The binder covers a largely helical surface of a DUF1476 domain-containing protein from Aureimonas sp. AU20, where hydrophobic side chains lie beside arginine and lysine. It is a 119-residue nanobody, numbered sequentially along its chain, as is the target. All structures and outcomes here are computed predictions, not measurements.

Target sequence: MPRGPRVPDPVGQEEEKMSIFPDREAAFEQKFVHDEEVAFLVRMARERRFGLWAAGRMGQDEEAAAAYARSLVKGALDGKTDAELLAEVQRDLAARGVSASPTELQQAMLQAETGARTQVMGADPSALDRR

Starting nanobody: EVQLVESGGGVVQPGGSLRLSCAASGSISGDPFIAWYRQAPGKQRELVALIYDGDVTYSADSVKGRFTISRVNAKDTVYLQMNSLRPEDTALYYCYMLNFGVTGSAVYWGQGTLVTVSS

Structure prediction before any mutation:
Amino acid sequence: MPRGPRVPDPVGQEEEKMSIFPDREAAFEQKFVHDEEVAFLVRMARERRFGLWAAGRMGQDEEAAAAYARSLVKGALDGKTDAELLAEVQRDLAARGVSASPTELQQAMLQAETGARTQVMGADPSALDRR
Amino acid sequence: EVQLVESGGGVVQPGGSLRLSCAASGSISGDPFIAWYRQAPGKQRELVALIYDGDVTYSADSVKGRFTISRVNAKDTVYLQMNSLRPEDTALYYCYMLNFGVTGSAVYWGQGTLVTVSS
């Protein structure tokens, strides 16, 4: 954006109209900034999804599951590492008598990240046909 | 669909305060992520603050202790209280929402509200 008005319109930037946006001057900078924003949001959405998964394993109702997911997102925002968050979930599951191997936890986290990328990037139903 | 409308921008002196509002209309489901971003002339857009369900909040280091994001219970409005404003806070401030829907999620951006900090 240290360029003229080539700031991508958030809604329309992924389409043909971006290619006809002649005053875009710093595509590298915009892509770099966009990637950092996406990564941050994906991480937060991933922790929300991972928390909901863990709460489901613990048999929590919808309200308790939402509260659990909020606690993981808060931990991430407060600077906990991914390893610390994973360990916290493992301890919480164990405290409620729920067995989950480290491999199972890592797979759940990977699935949470995949879903979070879809949520943050706005999955278009027609996009499934483009593969 | 959701529309986001920002308000509360204006011109203030250094050290002053402003409160921005982001009013959401339309169908909001789940506990969305709601955030404020800002973009100064010639600079990259940056995250300023984020709120998740009322009391899970984040503020960027550049504004920590000066800006507070909040949401009134069951309201479709999110606020950014900006205190001790500095000239470098001059920017177009955007509201953002990641709405977690039953069938899918969607991202929404507002049009922005301008904050100018100058003597």

At the start, binder F33 in CDR1 rests on target M44 and A45. In CDR2, Y52, D53 and V56 gather around target R70, while Y58 lies against target F40 and L77. CDR3 reaches target L41, R48, Q119 and V120. Each design is compared with its parent, the best sequence so far, and substitutions always refer to the binder.

## Design 1

With L50M/Y58F/Y96F, the target is predicted to find the nanobody an essentially unchanged partner. In CDR2, M50 settles against target F40 and L77, which leucine only grazed. F58 keeps those same partners, and F96 in CDR3 stays on target L41, suggesting that neither tyrosine hydroxyl is essential here. The parent is retained.

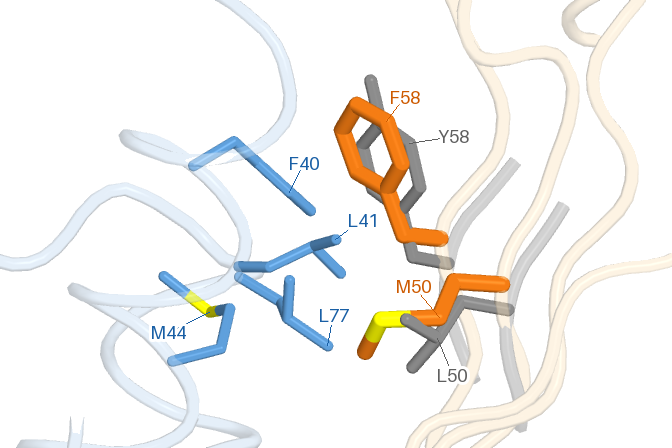
Y58F and L50M near target F40, L41, M44 and L77, with old side chains gray, new ones orange and target residues blue. Throughout, dashed lines are the polar contacts of just the one model drawn; a bond that most other predictions lack is treated as absent in the text.

## Design 2

When D53Q/T57I is introduced, predicted binding declines. Q53 trades the salt bridge with target R70 for hydrogen bonds to R70 and the target's A66 backbone, and I57 makes fuller contact with target L77. The pose shifts, however, and binder V56 leaves target K74. Neither substitution can be blamed alone, and both are dropped.

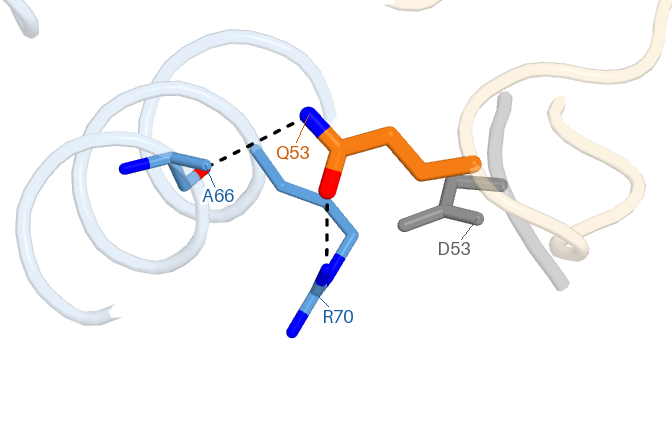
D53Q with target A66 and R70.

## Design 3

For L98W/V107K in CDR3, the binding outlook is strongly negative. W98 reaches beyond target V120 to L41 and A45, and K107, replacing a marginal contact, hydrogen-bonds to the V120 backbone. Meanwhile binder F33 loses target M44 and A45, and binder Y52 loses its hydrogen bond to target R48. The bulky indole may displace F33 from its site.

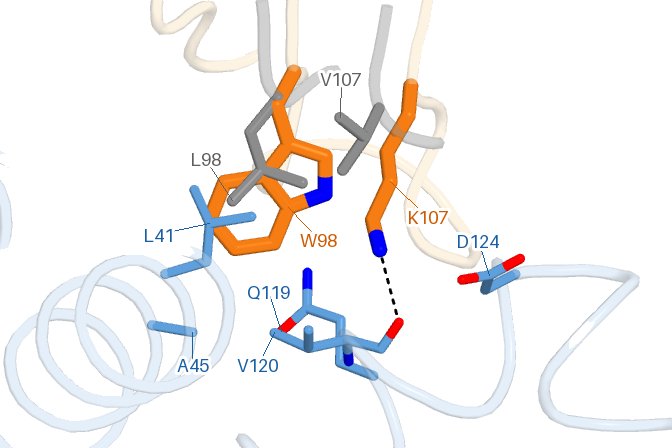
L98W and V107K with target L41, A45, Q119, V120 and D124.

## Design 4

L50I/F100E is expected to make a much looser partner. I50 engages only target F40. In CDR3, F100 lay against target R48 and Q119; E100 keeps Q119 and forms salt bridges with target R48 and R49. Exposed ion pairs may be poor compensation for a ring stacked against arginine, although the branched I50 could also contribute.

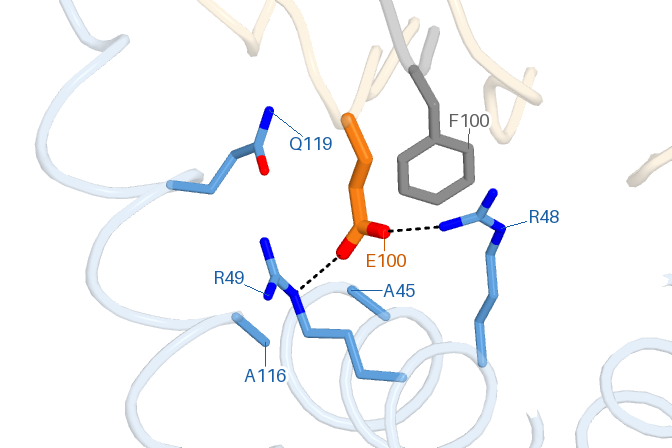
F100E with target A45, R48, R49, A116 and Q119.

## Design 5

Modelled binding falls with F33M/F100Q. M33 keeps target M44 but exchanges A45 for V73, while Q100 keeps target R48 and loses Q119. Both substitutions replace a flat, rigid ring with a flexible chain, which probably fits these surfaces less closely. The starting sequence remains the parent.

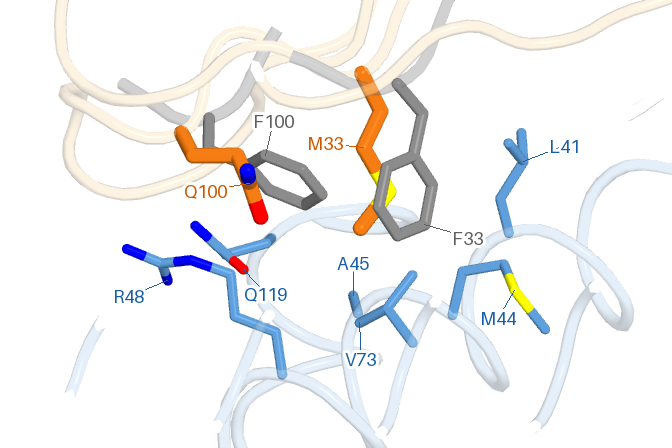
F33M and F100Q with target L41, M44, A45, R48, V73 and Q119.

## Design 6

The outlook for D53N/Y96F/L98V is likely negative. Neutral N53 touches target R70 without a salt bridge, F96 stays on target L41, and the shorter V98 loses target V120 and only brushes L41. Because Y96F was tolerated in design 1, suspicion falls on the other substitutions.

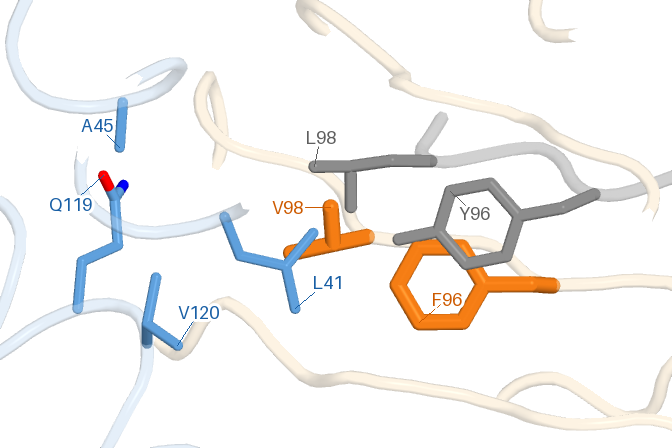
Y96F and L98V with target L41, A45, Q119 and V120.

## Design 7

Given D53S/V56G/S105A, the target is predicted to hold the nanobody far more loosely. S53 gives up the salt bridge to target R70, and G56 abandons valine's contacts with target R70, V73 and K74. In CDR3, A105 replaces serine's hydrogen bond to target Q119 with backbone bonds to Q119 and A123, and touches V120. Stripping the side chain from position 56 is a plausible cost.

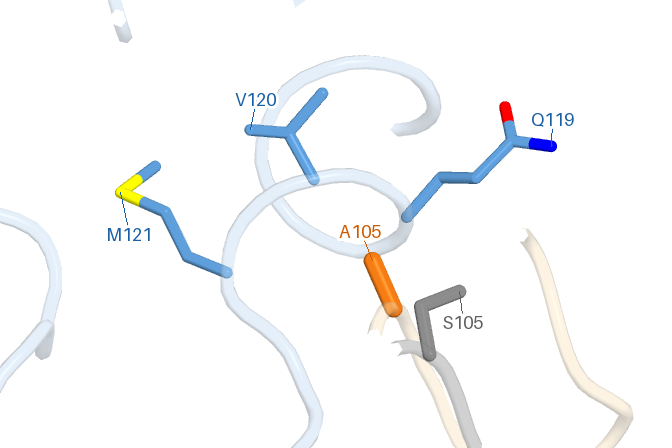
S105A with target Q119, V120 and M121, the old binder laid onto the new pose.

## Design 8

When V56I/V107Q is introduced, predicted binding improves. I56 lies against target R70 and K74, whose long aliphatic stems suit a hydrophobic neighbor, but no longer touches V73. Q107, like valine, makes only glancing contacts. As the pose shifts, binder F33 adds target L41 and V73, and binder Y37 hydrogen-bonds to the target's E37 backbone. The benefit may come from this reseating, and the design becomes the parent.

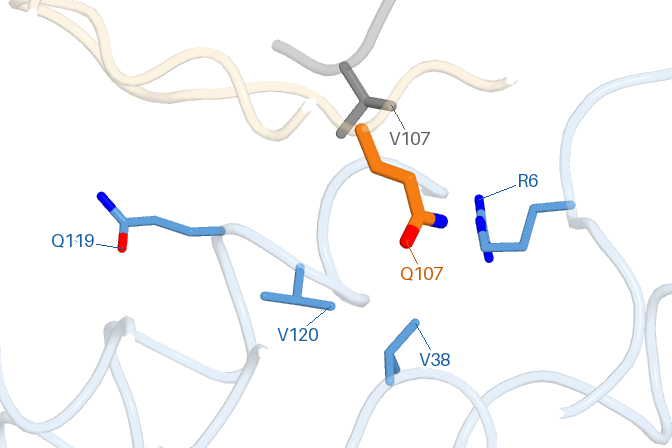
V107Q with target R6, V38, Q119 and V120.

## Design 9

D53S/V102G/T103D has an unfavorable binding outlook. S53 replaces the salt bridge to target R70 with a hydrogen bond, while CDR3 positions 102 and 103 make no steady contact before or after. The parent's new contacts from F33 to target L41 and from Y37 to the target's E37 backbone both disappear, which may explain the decline.

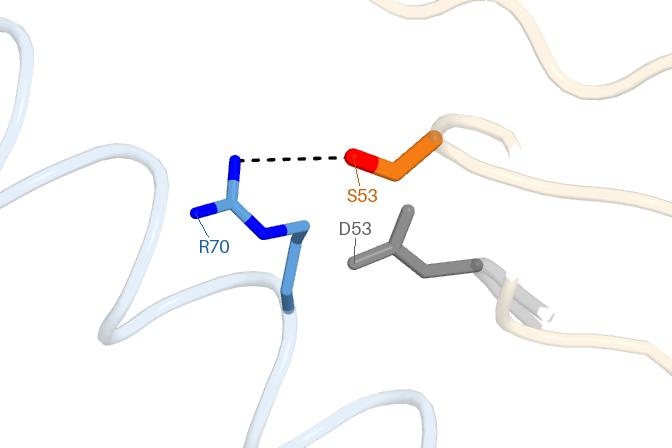
D53S with target R70.

## Design 10

P32A/G54P/T103D is predicted to give the target a tighter partner. None of these positions touches the target steadily, before or after, so direct contacts do not explain the gain. Moving proline out of CDR1 and into CDR2 may alter the loops' preferred shapes.

In the shifted pose, framework Y37 meets target F32, and framework R45 forms a salt bridge with target E37 and a hydrogen bond to the target's K31 backbone. Binder L98 leaves target V120. All three substitutions pass into the new parent.

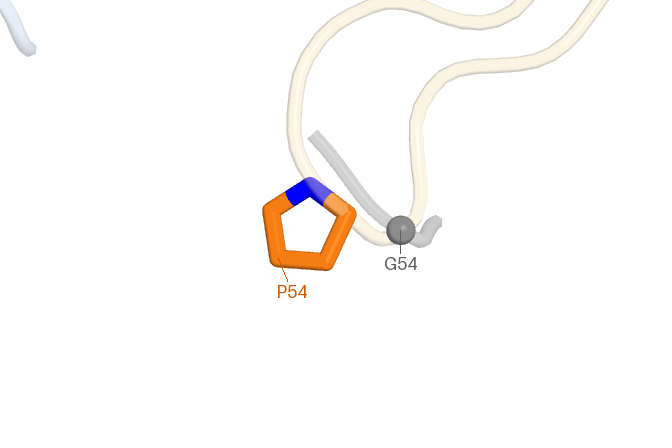
G54P, with no target residue close enough to be drawn.

## Design 11

With D53S/V102G, modelled binding holds steady. S53 loses the salt bridge and scarcely reaches target R70, and position 102 still has no steady contact. The overall pose is preserved. The ion pair thus appears dispensable in this parent, a caution against blaming earlier declines on its loss alone. The parent is kept.

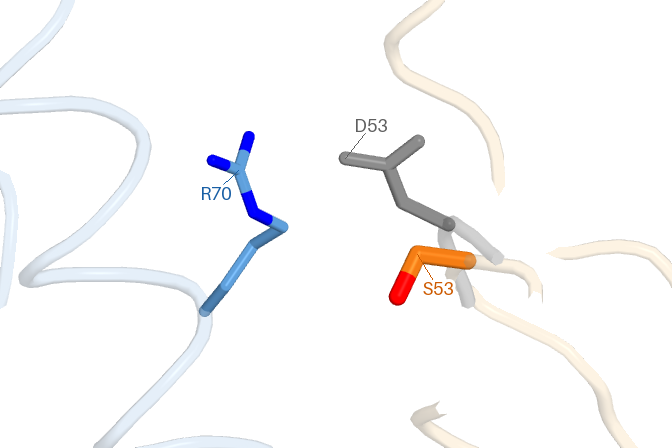
D53S beside target R70.

## Design 12

The outlook for I56V/G101R/Q107K is likely neutral. V56 keeps target K74 but loses R70, and position 101 in CDR3 remains without a steady partner. Where Q107 hydrogen-bonded to the backbone of target V120, K107 rests against V120 and bonds to the backbone of target G122. This tolerance for lysine points toward L98W as the liability in design 3. The parent is unchanged.

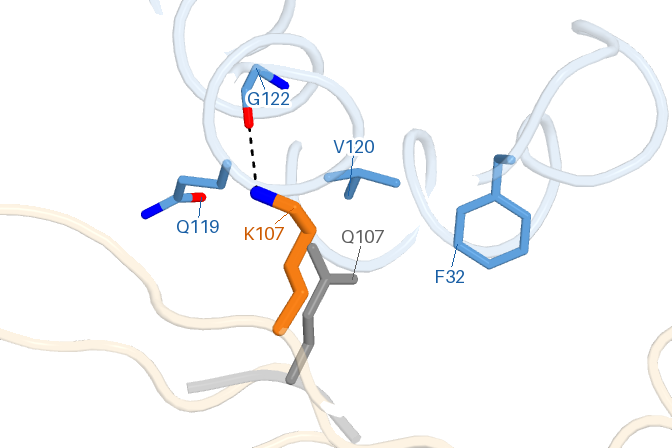
Q107K with target F32, Q119, V120 and G122.

## Design 13

L50T/I56T is expected to leave the nanobody a far looser partner. T50 contacts target F40, and T56 exchanges target R70 for L77 while keeping K74. Binder F33 slips off target A45 and V73, and binder Y37 off target F32. Threonine resembles the tolerated valine in shape, so its hydroxyl may be unwelcome at 56, though L50T could equally be responsible.

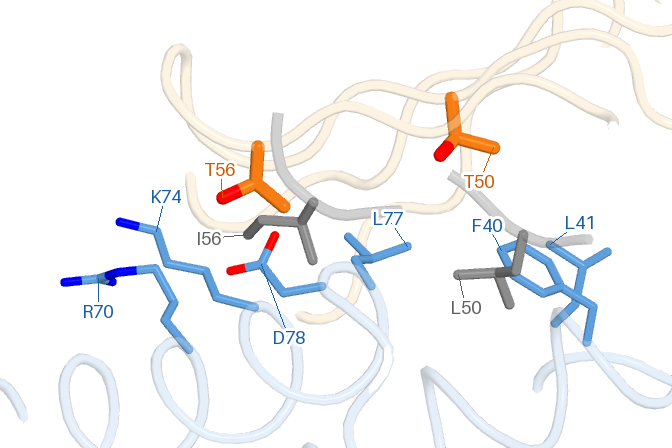
I56T and L50T with target F40, L41, R70, K74, L77 and D78.

## Design 14

Predicted binding drops sharply with F33L/D53E. F33 spanned target L41, M44, A45 and V73, whereas L33 reaches only M44. E53 keeps the negative charge but loses the salt bridge to target R70. Since design 11 tolerated that loss, the incompletely covered hydrophobic patch is the likelier cause.

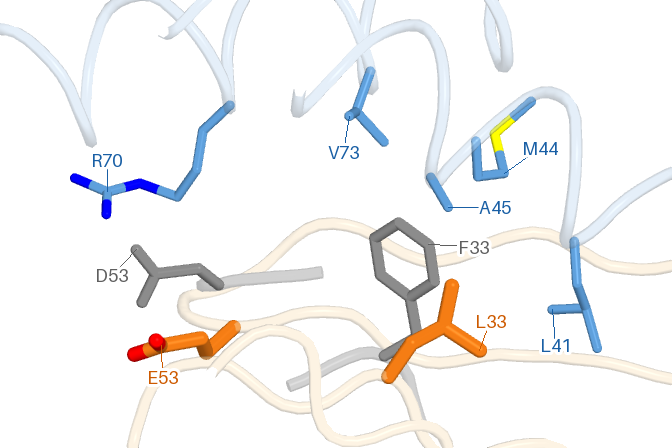
F33L and D53E with target L41, M44, A45, R70 and V73.

## Design 15

For Y52W/Y58H, the binding outlook is very poor. W52 keeps target V73 but moves from R70 toward M44 and R48, and binder F33 loses target A45 and V73. The smaller, more polar H58 retains target L77 but not F40. Crowding at one position and reduced hydrophobic contact at the other may both matter.

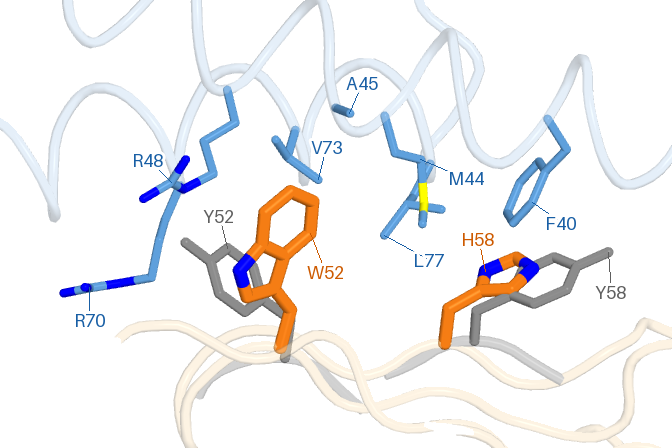
Y52W and Y58H with target F40, M44, A45, R48, R70, V73 and L77.

## Design 16

With F33Y/Y58R, the target is predicted to find a much weaker partner. Y33 keeps target L41 and gains F40, but leaves M44, A45 and V73, perhaps because its hydroxyl suits that nonpolar patch poorly. R58 retains target L77 and pairs with D78, yet loses F40 and brings positive charge close to target K74.

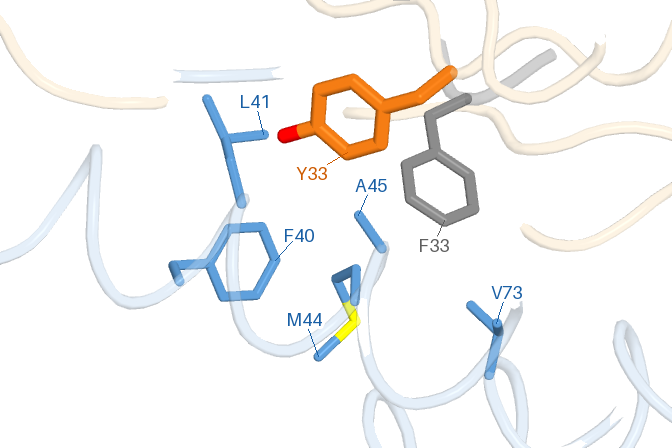
F33Y with target F40, L41, M44, A45 and V73.

## Design 17

When F33H/Y52D/Q107E is introduced, predicted binding declines steeply. No reliable arrangement of the complex emerges, so new contacts cannot be assigned. The parent uses F33 on the patch around target M44, Y52 on target R70 and V73, and Q107 on the target's V120 backbone. Making both aromatic positions more polar plausibly removes much of the hydrophobic fit.

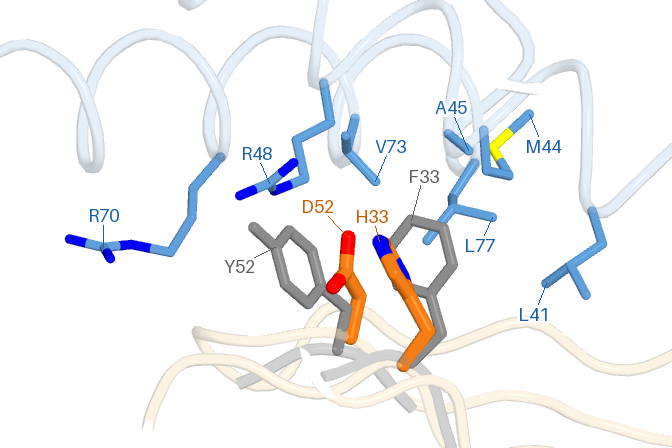
F33H and Y52D laid onto the earlier design's pose, with target L41, M44, A45, R48, R70, V73 and L77.

## Design 18

The outlook for I56F/T57L is strongly negative. F56 leaves target R70 and K74 for L77, while L57 loses threonine's slight touch on L77. Binder Y37 and R45 also lose their contacts with target F32 and K31, respectively. The ring may be too large for the site that isoleucine occupies.

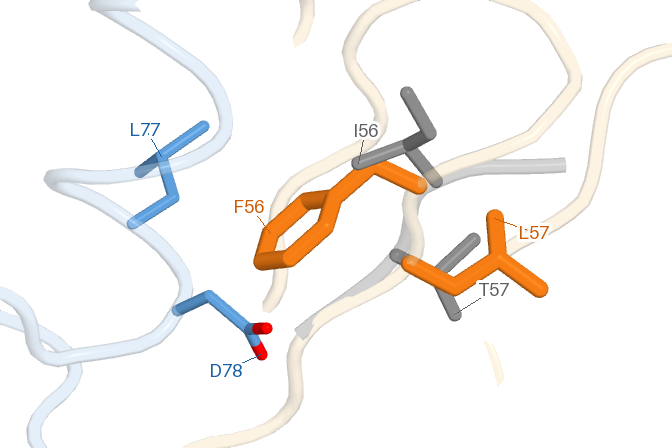
I56F and T57L with target L77 and D78, the old binder laid onto the new pose.

## What the target favors

Design 10 is the best overall, carrying P32A/G54P/V56I/T103D/V107Q. It is predicted to bind better than the starting nanobody, with a confidently modelled interface.

Final nanobody: EVQLVESGGGVVQPGGSLRLSCAASGSISGDAFIAWYRQAPGKQRELVALIYDPDITYSADSVKGRFTISRVNAKDTVYLQMNSLRPEDTALYYCYMLNFGVDGSAQYWGQGTLVTVSS

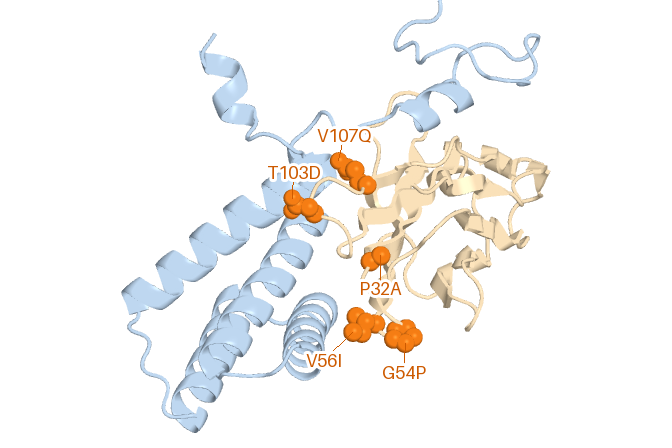
The final complex, with the target pale blue, the binder pale orange and side chains that differ from the start as orange spheres.

The predictions favor an aromatic core, although substitutions were always tested in combination, so individual preferences are inferences. Binder position 33 suits phenylalanine, covering target L41, M44, A45 and V73. Y52 fits against target R70 and V73, and F100 against target R48 and Q119. Tyrosine or phenylalanine serves at 58, on target F40 and L77, and at 96, on target L41.

Beside target K74, binder position 56 favors isoleucine or valine. Position 50 accepts leucine or methionine, and leucine is the safest choice at 98. The edges appear more permissive, accepting aspartate or serine at 53 in the final background, and glutamine or lysine at 107 near the target's backbone. The framework also contributes, with Y37 and W109 on target F32 and R45 paired with target E37.

The predictions argue against replacing the core rings with flexible or more polar side chains, placing tryptophan at 52 or 98, or using glycine, threonine or phenylalanine at 56. They favor preserving the hydrophobic fit over adding salt bridges at its expense.